# A minibinder against the strand surface of an epoxide hydrolase domain

The surface that the binder covers is built mainly from β-strands, with a few loop residues, and it mixes aromatic, small aliphatic and charged side chains. It belongs to a limonene-1,2-epoxide hydrolase domain-containing protein from Mycobacteriales.

Target sequence: MRQFLERWSGSKATVLASFEEFFTPETVWENVGMVTTVGIDEARGLAESFPPGFETMTVDFKFIESRGRFVFTERVDDFYSATGELIVSTRVAGVAEVVDGRIVEMREYFILTEGPAAPSPAAT

Starting sequence of the 70-residue helical minibinder: MESVLEQFERFAEEEIEEARRAGLDLAVVRSWLSELRNFIRAEAKSPDAEEQLEVAKAFYGSFARMMRSR

Predicted complex (target, then binder):
Amino acid sequence: MRQFLERWSGSKATVLASFEEFFTPETVWENVGMVTTVGIDEARGLAESFPPGFETMTVDFKFIESRGRFVFTERVDDFYSATGELIVSTRVAGVAEVVDGRIVEMREYFILTEGPAAPSPAAT
Amino acid sequence: MESVLEQFERFAEEEIEEARRAGLDLAVVRSWLSELRNFIRAEAKSPDAEEQLEVAKAFYGSFARMMRSR
């Protein structure tokens, strides 16, 4: 889990490649209240499209703890455009299940802390 | 003395009630508590089960803070 997210500090290509290395064809990635992907192709599709225009990102771990097959994380993901402008910053809390070095389930909840237009919580 | 699972269930009931009073999405809250319950069940035989209960509570606290910010 830590190695997977460390691959996210870098280019979009490195992020997309991380799913092939750490996910399985059956891996469930749930972004609670938003979208759930199953398998590598769907996960890559989500990361390819969000946020629009991102080319690099950084991951700043606030908390990471492994307990057996479970990994608990809290982090800040900053997404940058091709020109180096910050597009959006997200604060993420997650729990993942890891079996034999592969992520079999990843459940995440994130909020947008900076971005071009933050959604209103009252609208939902 | 309560088992760690029983202690977690008491904690979960309190957190659901607090979320209800705050007007949070209870389906999301219950989903996160369900995942943490699975963790507690997996760790119940551990000699460090009480420590794992505290880890689960602390992590839920971070999640709840984020949810209230949304």

All structures and binding effects here are computed, and experiments might show otherwise. Each trial mutates the best design so far, called the parent, and is compared with it. Mutated positions always belong to the binder.

## The binder's second and third helices

Trial 1 makes S62→T and M66→E in helix 3. The starting design has no reliable placement on the target, so its residues have no assignable contacts. The variant is predicted to bind more weakly. Its placement is also uncertain, leaving the loss unexplained.

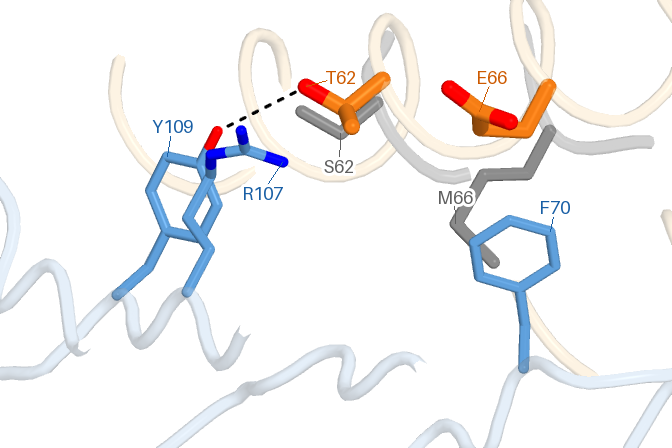
S62→T and M66→E near target F70, R107 and Y109, with the old binder laid onto the new pose (old side chains gray, new ones orange, target residues blue). These views use one predicted model apiece and draw its polar contacts as dashes; the description keeps to bonds found in a majority of the models.

Trial 2 pairs S31→E in helix 2 with F63→Y in helix 3, and the modelled interface deteriorates. The mutations add a charge and a hydroxyl, but neither can be located against the target.

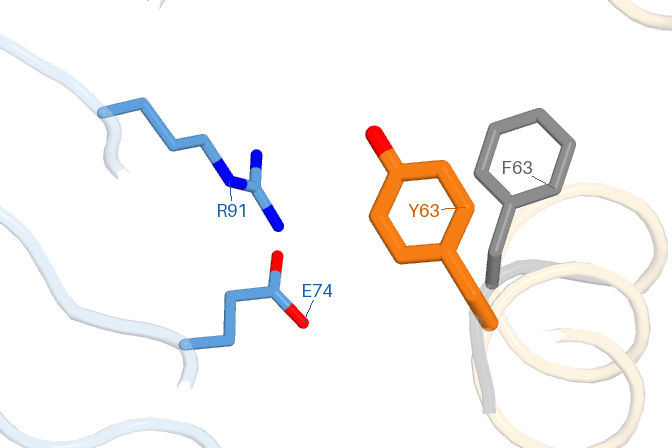
F63→Y in an overlay with target E74 and R91.

In trial 3, E51→A and F59→V remove a charge and an aromatic ring from helix 3. Predicted binding weakens, again without a dependable pose to interpret.

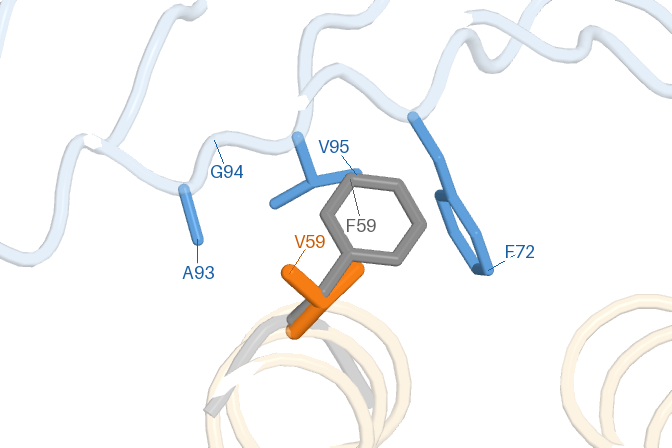
F59→V in an overlay with target F72, A93, G94 and V95.

Trial 4 makes S31→K alone. This variant too is expected to bind more weakly, and no partner can be assigned to the lysine. The starting design remains the parent.

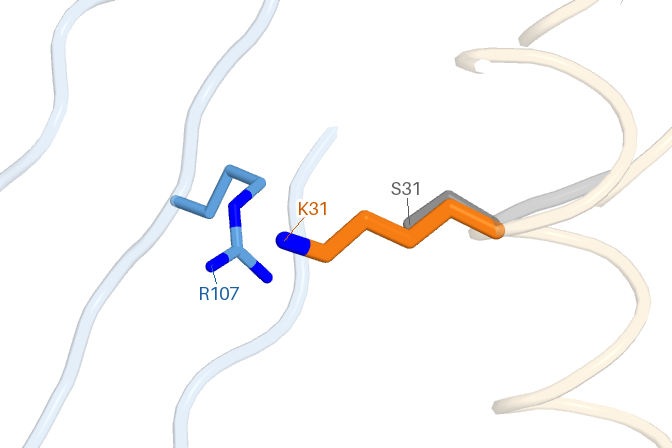
S31→K in an overlay with target R107.

Trial 5 shortens two side chains, through W32→V in helix 2 and Q52→S in helix 3. The modelled interface improves greatly, and both mutations are carried forward. The binder now has a defined pose, in which its V32 rests against target Y109 and hydrogen-bonds to it through the backbone, while S52 only grazes target R67. Removing the bulky tryptophan may let helix 2 settle onto the strands, although the two mutations are not tested separately.

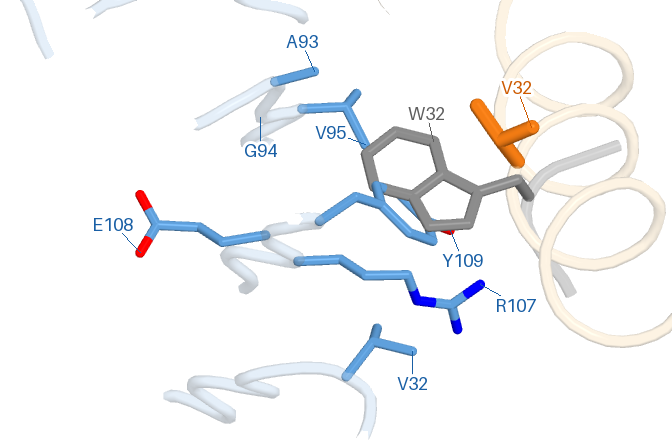
W32→V beside target V95, R107 and Y109.

## The central strands and their charged border

Trial 6 makes V32→F and F59→Y. In the parent, V32 touches target Y109, and F59 lies on target F63, F72, A93 and G94. The variant is predicted to bind more weakly. F32 keeps the valine's contacts, while Y59 leaves target A93 and hydrogen-bonds to the backbone of target T73 and G94. Those bonds may not repay the cost of taking a hydroxyl out of water, or the larger residue at 32 may fit less well.

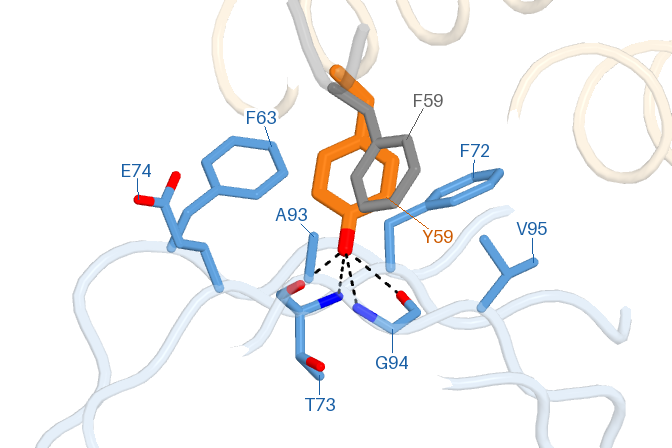
F59→Y among target F63, F72, T73, A93 and G94.

Trial 7, M66→N, replaces a methionine that spans target R91, V92, A93, Y109, F110 and I111. Predicted binding is essentially unchanged, and the parent stays. Asparagine retains only target R91 and I111 from that set but adds a hydrogen bond to target E74, which may offset the lost packing.

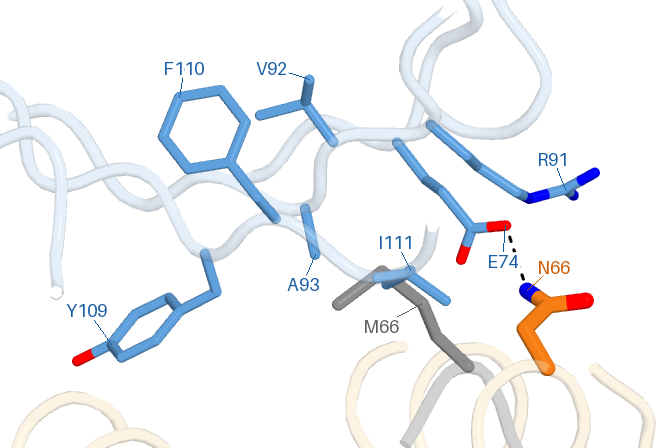
M66→N with target E74, R91, Y109 and I111.

Trial 8 combines S62→E, at a serine hydrogen-bonded to target E74, with M66→I at the same broadly packed methionine. The modelled interface deteriorates. E62 puts a negative charge beside target E74, and I66 reaches neither target Y109 nor F110. Repulsion is a plausible cause, though reduced packing may contribute.

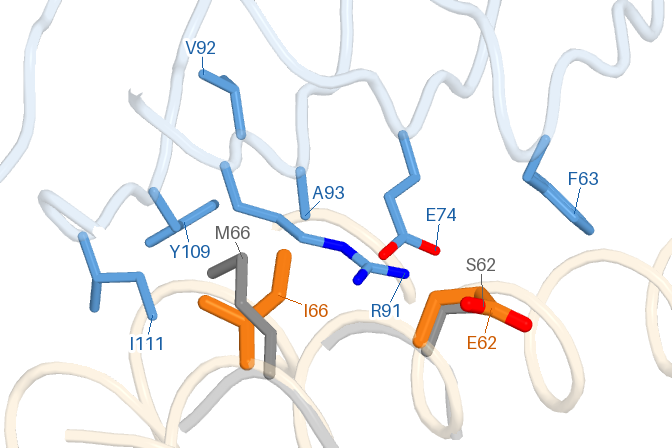
S62→E and M66→I with target E74, R91, A93 and I111.

Trial 9 makes V32→F, against target Y109, and S69→V, at a helix 3 residue that just brushes target I111. Weaker binding is predicted. Both new residues keep their predecessors' partners, so the contacts offer no clear explanation.

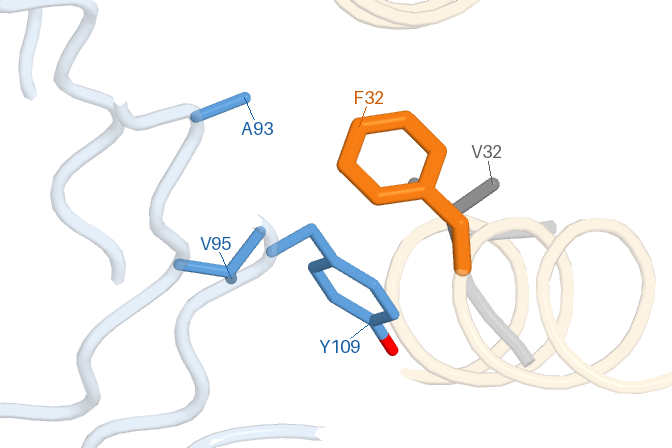
V32→F near target A93, V95 and Y109.

In trial 10, N38→R changes a helix 2 residue in marginal contact with target F70, and S62→I changes the serine bonded to target E74. The variant is predicted to bind much more tightly and becomes the parent. R38 lies against target F70 and forms salt bridges with target E97 and E105, despite the nearby positive charge of target R69. I62 trades the hydrogen bond for packing against target F63 and E74. Charge pairing, added nonpolar contact or both could account for the gain.

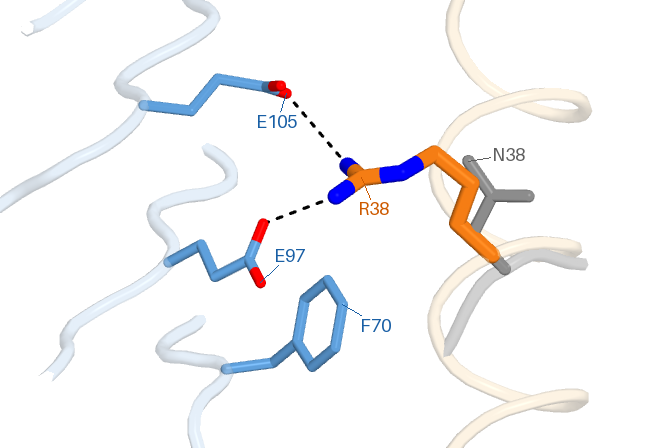
N38→R with target F70, E97 and E105.

Trial 11 introduces S52→Y, where serine scarcely reaches target R67, and M66→Q, where methionine covers target R91 to A93, Y109 and I111. The modelled interface deteriorates sharply, and the binder can no longer be placed reliably. Since a polar amide at 66 is tolerated in trial 7, tyrosine's bulk at 52 is a reasonable suspect, but its effect is not isolated.

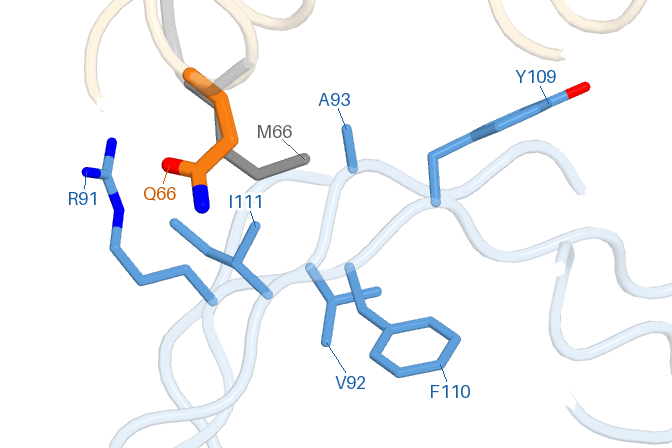
M66→Q laid onto the parent's pose, with target R91, A93, Y109 and I111.

## Helix 2 and the surface around target R107

Trial 12 makes V32→I, against target Y109, and R65→K, at a helix 3 arginine that pairs with target E74 close to target R91. Predicted binding stays about level, so neither is kept. Isoleucine preserves the valine's contacts, whereas lysine finds no lasting partner. Losing a salt bridge may be balanced by relief from a neighbouring like charge.

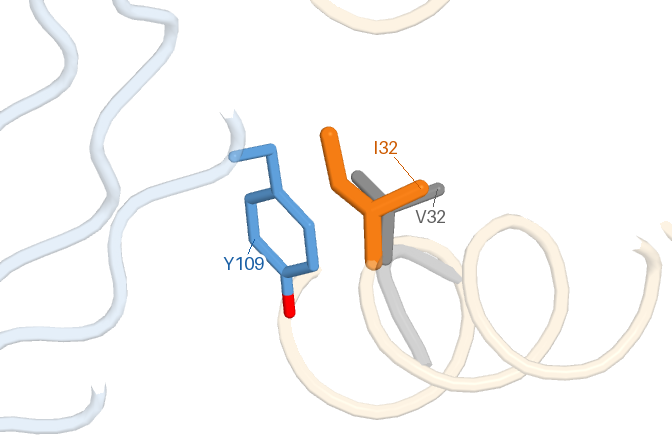
V32→I beside target Y109.

Trial 13 alters helix 2 with E35→R and F39→N. The parent's E35 touches target V95 and forms a salt bridge with target R107, while F39 sits against target R67, F70 and F72. Predicted binding becomes far weaker. R35 pairs with target E105 and bonds to the backbone of target V95, but brings its positive charge close to target R107. N39 still touches both aromatic rings and bonds to the backbone of target R67. The new polar contacts apparently cannot make up for the reversed charge, the lost ring or both.

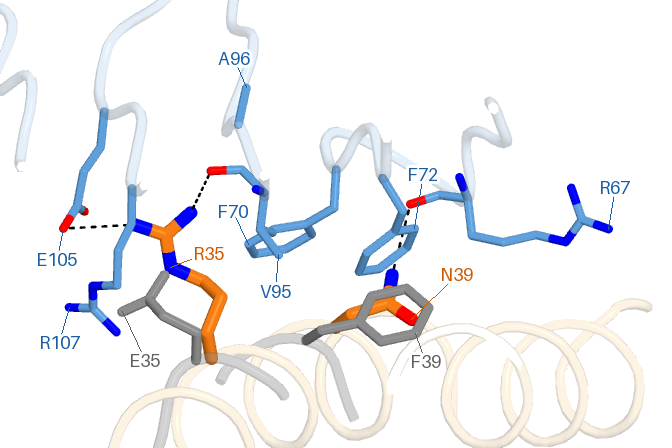
E35→R and F39→N with target R67, F70, F72, E105 and R107.

Trial 14 makes S31→Y, at a serine that touches and hydrogen-bonds to target Y109. The modelled interface improves, and the mutation is carried forward. Tyrosine hydrogen-bonds to target E30 and R107 and packs against both, as well as target V32 and Y109. Nearby, binder E35 gains a hydrogen bond to target Y109 as binder V32 loses one. The gain belongs to this single mutation, probably because the ring covers more surface and carries its hydroxyl to partners beyond the reach of serine.

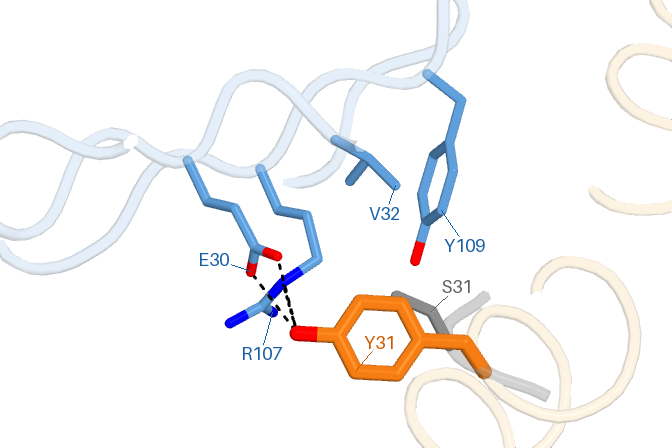
S31→Y among target E30, V32, R107 and Y109.

## Helix 3 and its preceding loop

Trial 15 applies V32→F and F59→Y to the current parent, in which V32 touches target Y109 and F59 covers target F72, A93, G94 and V95. The variant is predicted to bind much more weakly. F32 remains on target Y109, while Y59 again bonds to the backbone of target T73 and G94 and gives up packing on target A93 to V95. The hydroxyl may draw the ring off its nonpolar seat, though F32 accompanies a loss in all three of its trials.

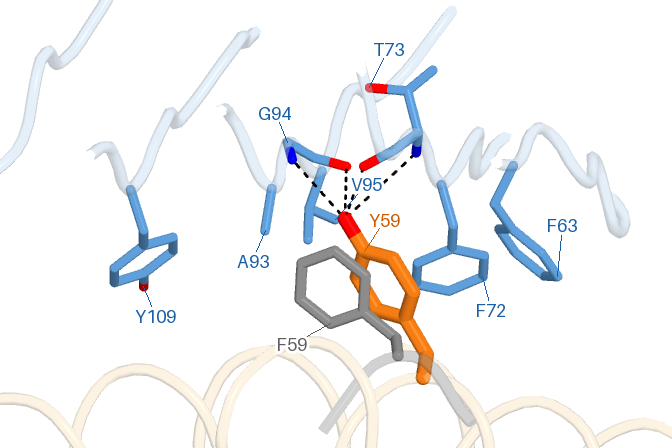
F59→Y with target F72, T73, A93, G94 and V95.

Trial 16, D48→S, changes a loop residue whose backbone hydrogen-bonds to target R67. The prediction hardly moves, and the parent is retained. Serine makes no persistent contact, which suggests that this bond contributes little.

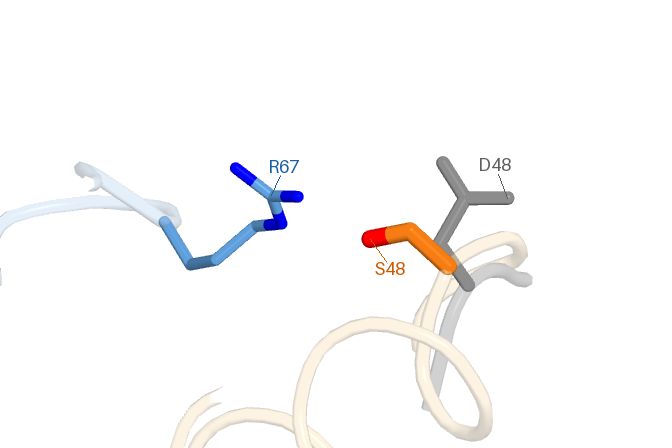
D48→S near target R67.

Trial 17 makes V55→W and F59→M in helix 3. The valine fits against target E65, R67 and F72, and the phenylalanine against target F72 and A93 to V95. The modelled interface deteriorates severely, leaving no trustworthy pose. Crowding by tryptophan or loss of the flat ring at 59 could unseat the helix, but no contacts are available to distinguish the two.

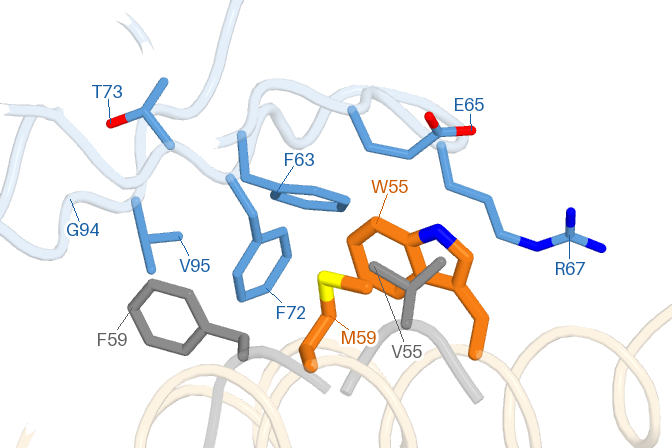
V55→W and F59→M with target E65, R67, F72, G94 and V95.

## The interface as a whole

The best design is that of trial 14, which carries S31→Y, W32→V, N38→R, Q52→S and S62→I. It has a confidently modelled interface and is predicted to bind far more tightly than the starting design.

Its sequence: MESVLEQFERFAEEEIEEARRAGLDLAVVRYVLSELRRFIRAEAKSPDAEESLEVAKAFYGIFARMMRSR

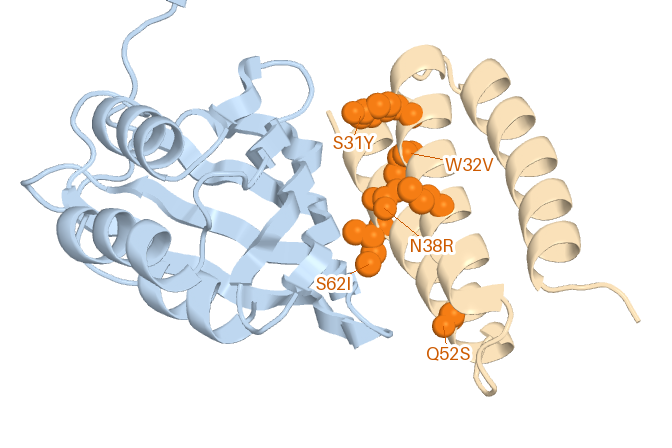
The whole final complex, with the target pale blue, the binder pale orange and the side chains that differ from the start as orange spheres.

The predictions favor two helices that lay nonpolar side chains across the target's strands and match the charges around them. On helix 2, they favor tyrosine at 31, reaching target E30 and R107, and valine or isoleucine at 32, against target Y109. The best design also has an acid at 35 for target R107, arginine at 38 for target E97 and E105, and phenylalanine at 39 over target F70 and F72.

On helix 3, the favored pattern is a small residue at 52, compact valine at 55, phenylalanine at 59 over target F72 and A93 to V95, and isoleucine at 62 against target F63. Methionine at 66 packs broadly, yet asparagine does about as well, and positions 48 and 65 also tolerate the substitutions tried.

The predictions argue against large aromatics at 32, 52 or 55, tyrosine at 59, a positive charge at 35 and a negative charge at 62. Because most of these preferences come from paired mutations, they are better supported as a pattern than as rules for single positions.